Client: The target is an antirestriction protein from Aureimonas, with this sequence: MTQAAALHHPRTALVVPDDRRLEFLPALFGPEGTWKGESAIYHVMRTLCADYRGAYWTFYELDGKPLYMGVQSDKVIPIGWPHNGYEGTASRDAACIIANLLVFSNLSFDDRTDRMAEVFHRLREFASEHREANTIFRAID

The starting minibinder is: EQLREVHRFFRRLRRMAVEESPDAAVEFFRRNARRILRELSEEFRDMFREVYRRFRRYLAMLGFDVRRFRFFR

Consultant: Every structure and binding verdict here comes from computation, not experiment.

Client: Binder Arg8, in helix 1, forms a salt bridge with target Asp114. True or false: with R8Q, predicted binding weakens.

Consultant: False; it is about the same, so the starting design remains our template. Gln8 only grazes Asp114. The bridge seems dispensable, perhaps because binder Arg11 also pairs with that aspartate.

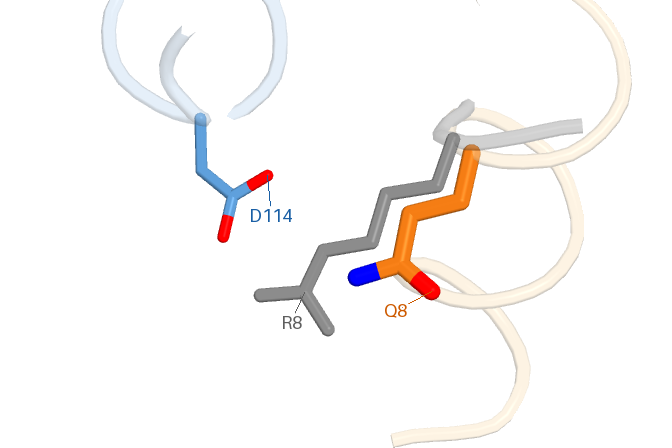
R8Q beside target Asp114, with the old side chain gray, the new one orange and target residues blue. The close-ups each come from a single predicted structure, whose polar contacts are dashed; the discussion ignores those that don't recur across predictions.

Client: Binder Phe10 and Phe55 rest against target Phe109, and binder Glu50 pairs with target Arg124. Is predicted binding diminished with F10V, E50I and F55M?

Consultant: Yes, greatly, and no reliable bound structure emerges. Removing two aromatic rings from around Phe109 may be the cause, though the three edits can't be separated.

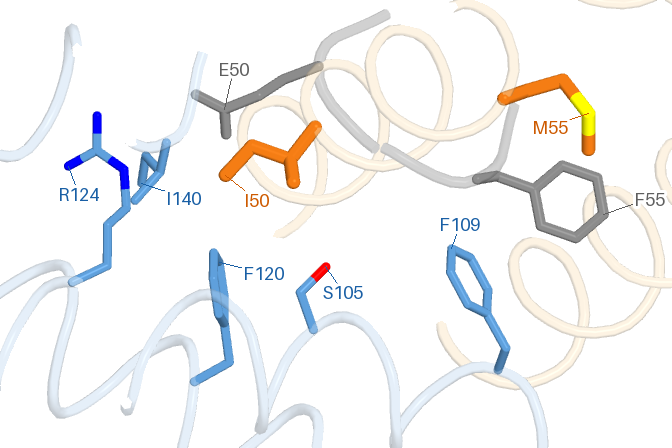
E50I and F55M near target Phe109, Phe120 and Arg124.

Client: The next candidate combines E50F, at that Arg124 bridge, with Y58F, where the binder's tyrosine touches target Asn106 and Phe109. Gain, loss or wash?

Consultant: A large predicted loss, with no trustworthy placement of the binder. A rigid ring may fit poorly at 50, or the hydroxyl at 58 may matter.

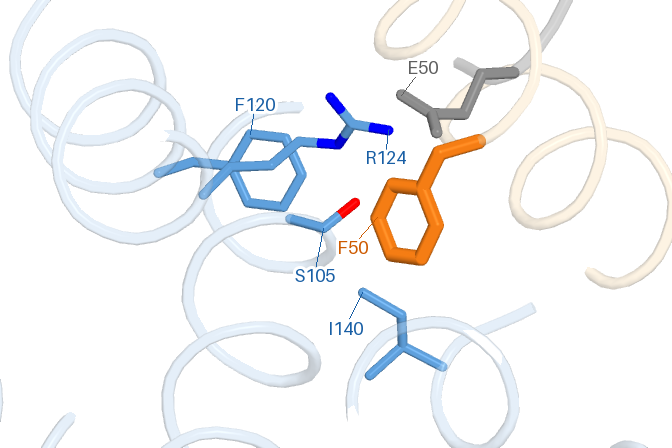
E50F near target Phe120, Arg124 and Ile140.

Client: Binder Leu3 touches target His121, while binder His7 hydrogen-bonds to it and also touches target Ala117. What are L3S and H7T likely to do to binding?

Consultant: Likely diminish it severely. The model finds no convincing complex, plausibly because two small polar side chains leave this stretch of target helix uncovered.

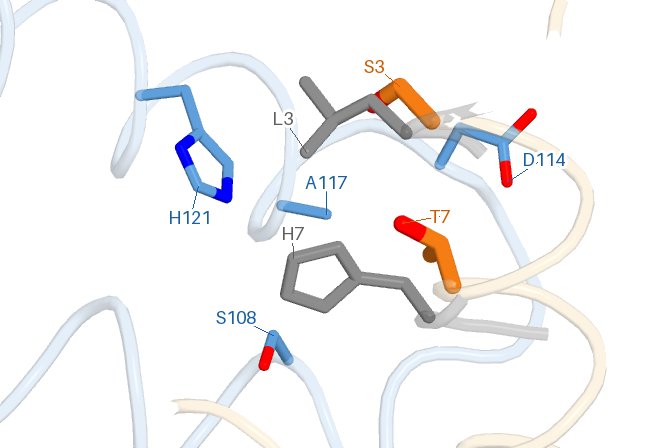
L3S and H7T overlaid on the template's pose, near target Ala117 and His121.

Client: Binder Arg8 pairs with target Asp114, and binder Arg53 with target Asp141. After R8L and R53K, does binding go down?

Consultant: No, it is predicted to stay level, and the template is unchanged. Leu8 makes no lasting contact, while Lys53 preserves the salt bridge, suggesting that either positive side chain serves there.

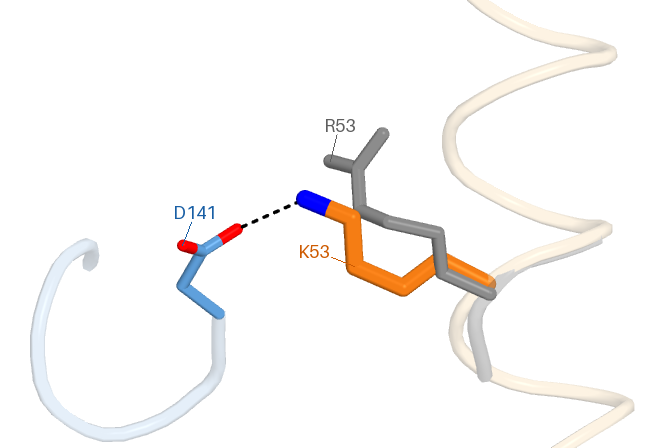
R53K beside target Asp141.

Client: Binder Arg4 touches target Asp114 and pairs with target Glu118; binder His7 sits against target Ala117 and His121. Do R4K and H7L reduce affinity?

Consultant: Yes, predicted affinity falls sharply, leaving no dependable pose. Lysine keeps the charge, so I suspect the loss of the ring at 7, but neither edit appears alone.

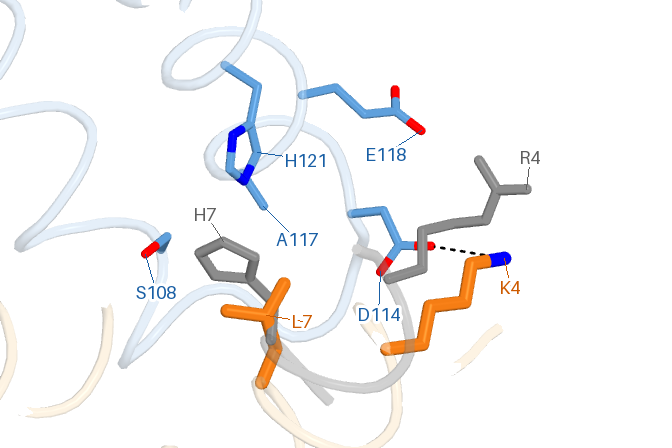
R4K and H7L near target Asp114, Glu118 and His121.

Client: Binder Leu3 and Met47 both contact target His121. True or false: with L3A and M47P, the binder does worse than the template.

Consultant: True, far worse in the prediction, with no credible docking. Alanine offers less surface, and proline may distort the binder's helix 3.

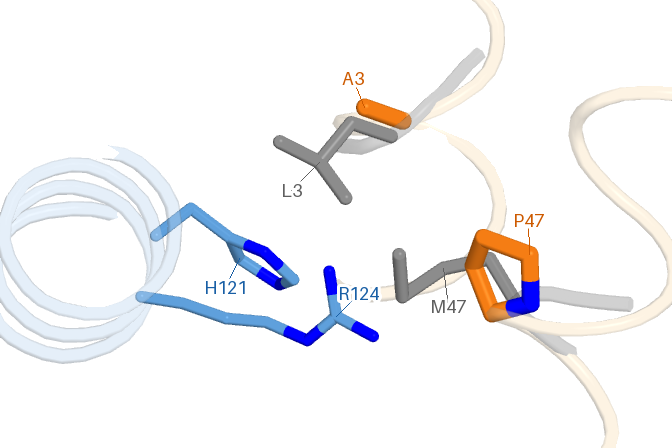
L3A and M47P overlaid on the template's pose, near target His121 and Arg124.

Client: Binder Arg11 touches target Ser108 and Phe109, hydrogen-bonds to the backbone of Asp111 and Thr113, and pairs with Asp114. Binder Arg53 pairs with target Asp141, and binder Tyr58 meets target Asn106 and Phe109. Is binding diminished with R11L, R53Q and Y58K?

Consultant: Yes, heavily in the model, and the binder's position becomes uncertain. Leucine can't reproduce arginine's polar network, though the other edits also remove a charge and a ring.

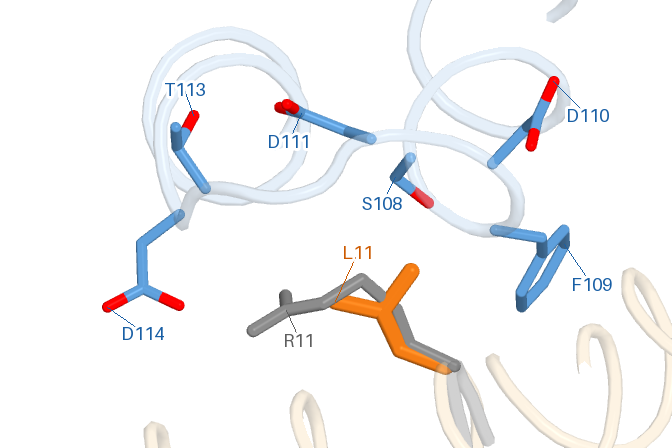
R11L overlaid on the template's pose, near target Asp111, Thr113 and Asp114.

Client: R4I and R11Y replace the binder arginines that pair with target Glu118 and Asp114, respectively. Gain, loss or wash?

Consultant: A large computed loss, again without a reliable complex. This acidic patch probably needs some positive charge opposite it.

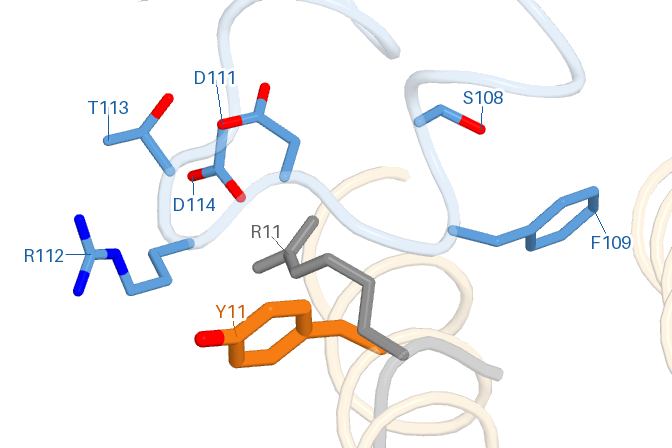
R11Y overlaid on the template's pose, near target Asp111, Thr113 and Asp114.

Client: Binder Leu3 touches only target His121. What is L3W likely to do?

Consultant: Likely enhance binding, and this candidate becomes the template. Trp3 spans target Ala117, Glu118 and His121. As the sole edit it earns the credit, presumably because its broad ring covers more of the helix.

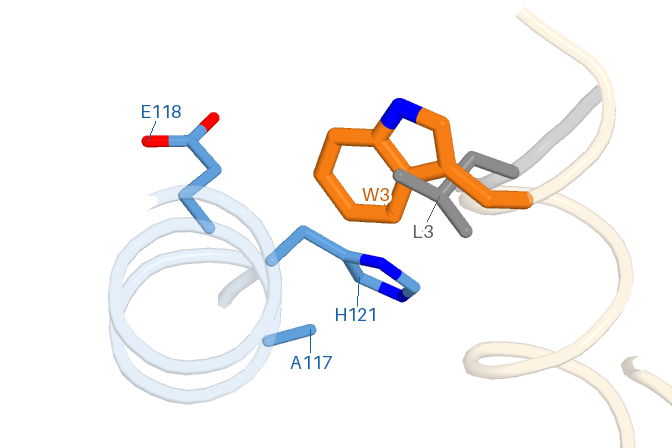
L3W against target Ala117, Glu118 and His121.

Client: Binder Val66 lies in a loop, with no lasting target contact. After V66A, does binding drop?

Consultant: No, the prediction stays level. Ala66 is also out of contact, and the template keeps valine.

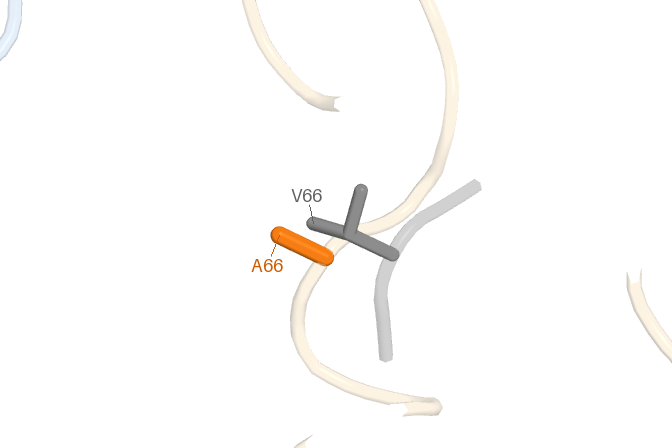
V66A, with no target residue close enough to draw.

Client: Binder Arg4 now pairs with target Asp114 and Glu118, binder Glu50 with target Arg124, and binder Met61 touches target His83. Do R4F, E50G and M61F reduce affinity?

Consultant: Yes, predicted affinity decreases. Phe4 lies against Asp114 without a charge, while Gly50 and Phe61 lose contact. Salt bridges go with little in return, and glycine may also loosen the helix.

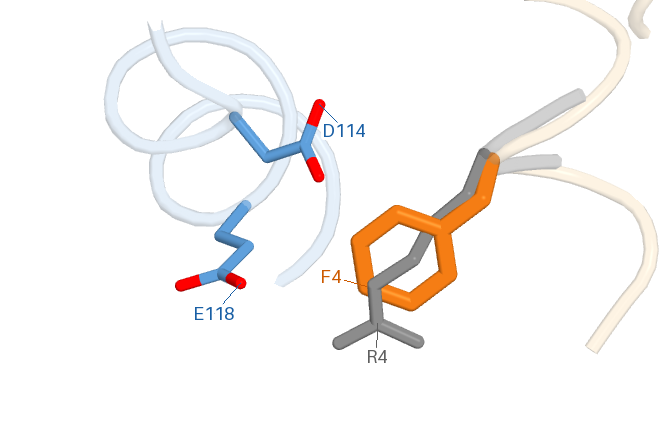
R4F near target Asp114 and Glu118.

Client: Binder Glu42 has no steady contact, binder Glu50 pairs with target Arg124, and binder Val51 touches target Phe109. True or false: E42P, E50L and V51I weaken binding.

Consultant: False; predicted binding improves, and all three enter the template. Leu50 reaches target Phe137 and Ile140, Ile51 touches target Phe109 and Phe120, and Pro42 stays out of contact. Added hydrophobic packing seems to outweigh the lost bridge, though no edit can be credited individually.

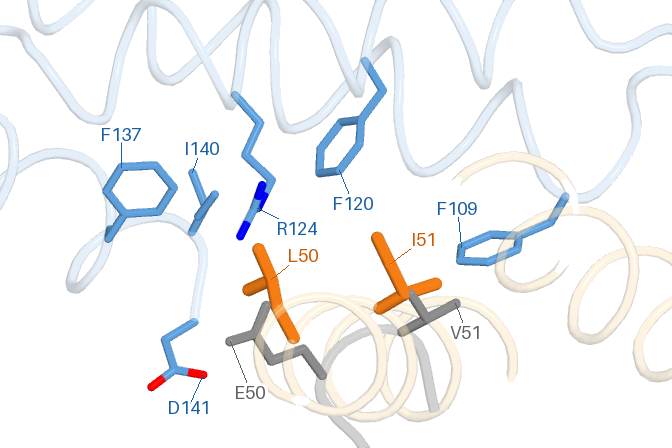
E50L and V51I among target Phe109, Phe120, Phe137 and Ile140.

Client: Binder Glu43 sits near the like-charged target Glu125. Binder Arg54 hydrogen-bonds to target Ser105 and Asn106, and binder Tyr58 touches Asn106; both contact target Phe109. Is binding diminished with E43I, R54A and Y58F?

Consultant: Yes, greatly in the prediction. Ala54 and Phe58 still touch Phe109 but lose the polar partners, while Ile43 merely brushes target Arg124. Hydrophobic contact alone may not suffice here, and both candidates containing Y58F fare badly.

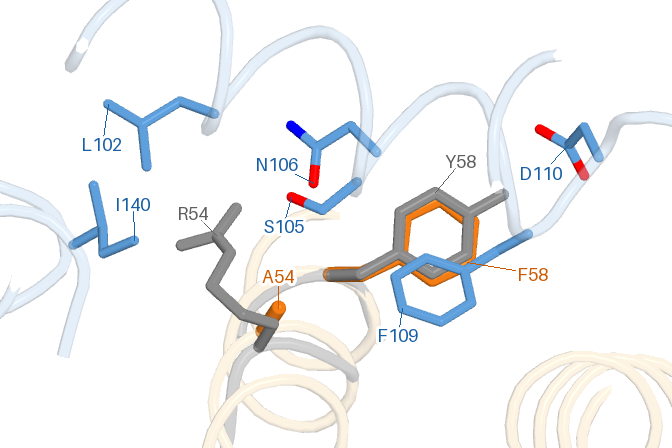
R54A and Y58F near target Ser105, Asn106 and Phe109.

Client: Binder Met47 lies against target Arg124, binder Leu50 against target Phe137 and Ile140, and binder Phe55 against target Phe109. M47D, L50M and F55H: gain, loss or wash?

Consultant: A large predicted loss. Asp47 gains a bridge to Arg124, Met50 touches target Phe120, Arg124 and Ile140, and His55 still meets Phe109. However, binder Phe10 and Arg11 lose Phe109, suggesting that added polarity unsettles the hydrophobic center.

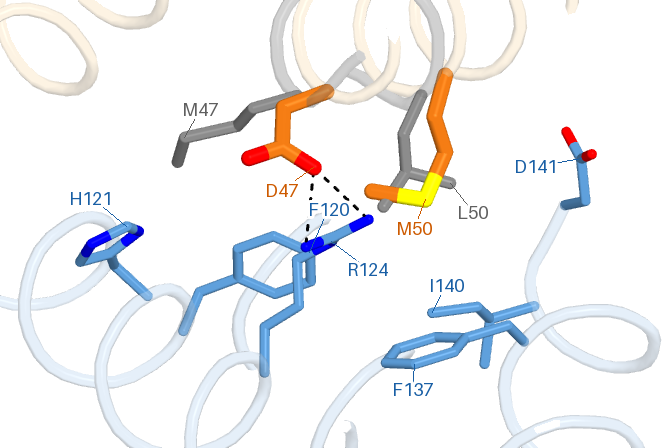
M47D and L50M near target Phe120, Arg124 and Ile140.

Client: Binder Arg11 grips the target loop from Asp111 to Asp114, and binder Arg53 pairs with target Asp141. Binder Arg57 hydrogen-bonds to the target backbone at His83 and Asp141. What are R11Y, R53L and R57Y likely to do?

Consultant: Likely diminish binding a great deal. Tyr11 touches target Asp110, Asp111 and Arg112, Leu53 touches Asp141, and Tyr57 touches His83. The arginines' salt bridges and hydrogen bonds are gone, and mere contact appears a poor substitute.

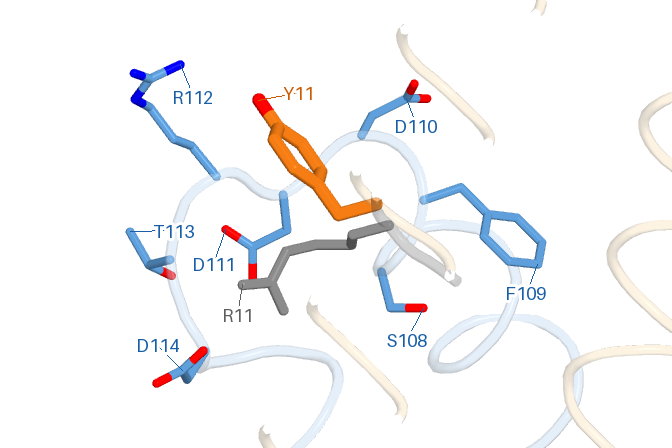
R11Y near target Asp110, Asp111, Arg112 and Asp114.

Client: Binder Arg38 in helix 2 and Arg67 in a loop have no steady target contacts. After R38A and R67D, does binding go down?

Consultant: Yes, it is predicted to fall. Neither replacement touches the target, so contacts don't explain it. Reduced positive charge or an effect on the fold is possible.

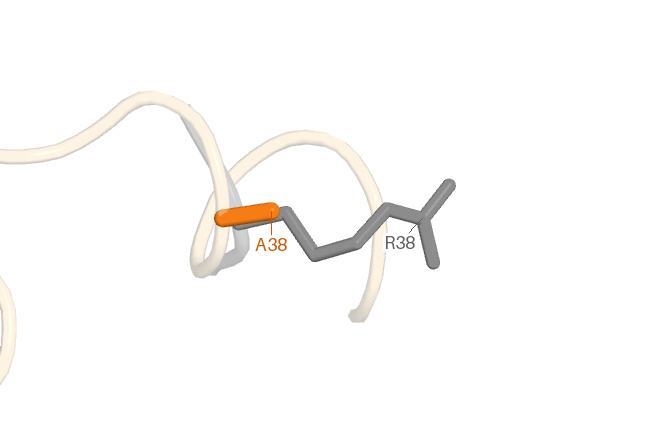
R38A, with no target residue close enough to draw.

Client: Binder Glu5 makes no lasting contact, and binder Arg54 touches target Phe109 while hydrogen-bonding to Ser105 and Asn106. Do E5R and R54H reduce affinity?

Consultant: No, predicted affinity increases, and both join the template. His54 keeps Phe109 and the Ser105 bond, and trades the Asn106 bond for one to the backbone of target Ile140. A compact polar ring may suit this spot, although Arg5, still out of contact, could contribute through charge.

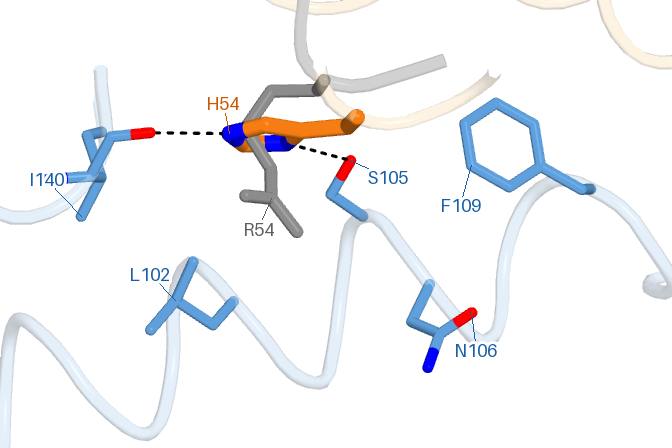
R54H among target Ser105, Asn106, Phe109 and Ile140.

Client: Binder Trp3 covers target Asp114, Ala117, Glu118 and His121. Binder His7 touches target Ala117 and Phe120, and binder Tyr58 touches target Phe109. True or false: W3I, H7Y and Y58D weaken binding.

Consultant: True, by a wide margin in the prediction. Ile3 retains only His121, while Tyr7 keeps histidine's partners. Asp58 hydrogen-bonds to target Asn106 but puts a charge against Phe109. That charge and the reduced coverage at 3 are plausible causes.

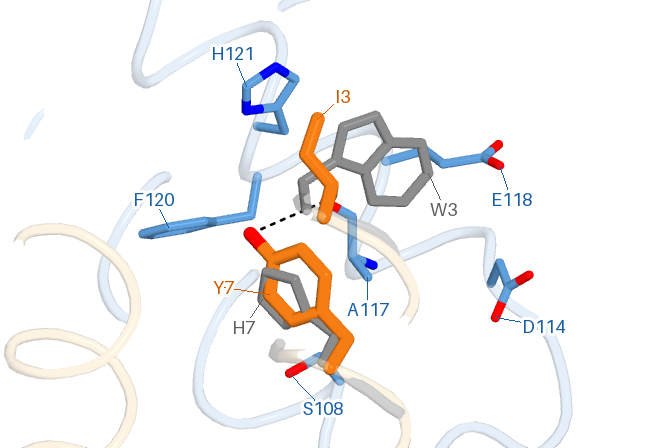
W3I and H7Y near target Ala117, Glu118, Phe120 and His121.

Client: Which design is best overall?

Consultant: The template carrying L3W, E5R, E42P, E50L, V51I and R54H, predicted to bind far better than the start, with a confidently modelled interface: EQWRRVHRFFRRLRRMAVEESPDAAVEFFRRNARRILRELSPEFRDMFRLIYRHFRRYLAMLGFDVRRFRFFR

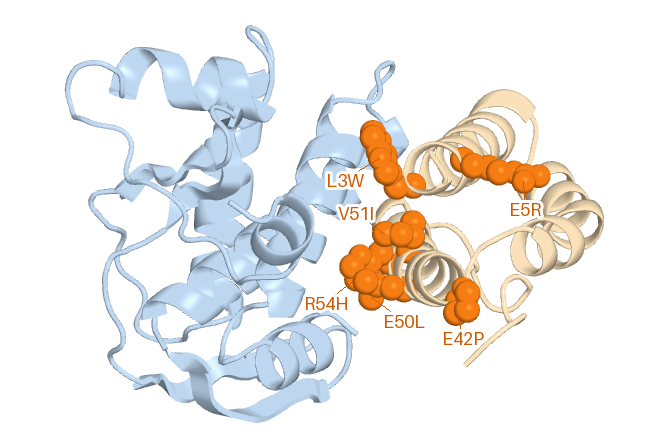
The final complex, with the target pale blue, the binder pale orange and side chains that differ from the start as orange spheres.

Client: What does this target want from a binder?

Consultant: The predictions favor a hydrophobic center with polar contacts around it. Target Phe109 is surrounded by binder Phe10, Ile51, Phe55 and Tyr58, while binder Met47 and Leu50 extend the packing toward target Phe120 and Ile140. A broad ring at binder position 3 covers the target helix from Ala117 to His121, with binder His7 alongside. Position 54 suits a side chain that both packs and hydrogen-bonds, as histidine does.

The acidic edges favor positive partners: binder Arg11 for target Asp114 and the nearby backbone, binder Arg14 for target Asp110, and arginine or lysine at 53 for target Asp141. Binder positions 8 and 66 look tolerant.

The predictions discourage shrinking position 3, replacing binder Arg11, His7 or Tyr58, putting proline or aspartate at 47, and stripping positive charge even away from the interface. Those warnings come from combined edits, so each position's share remains uncertain.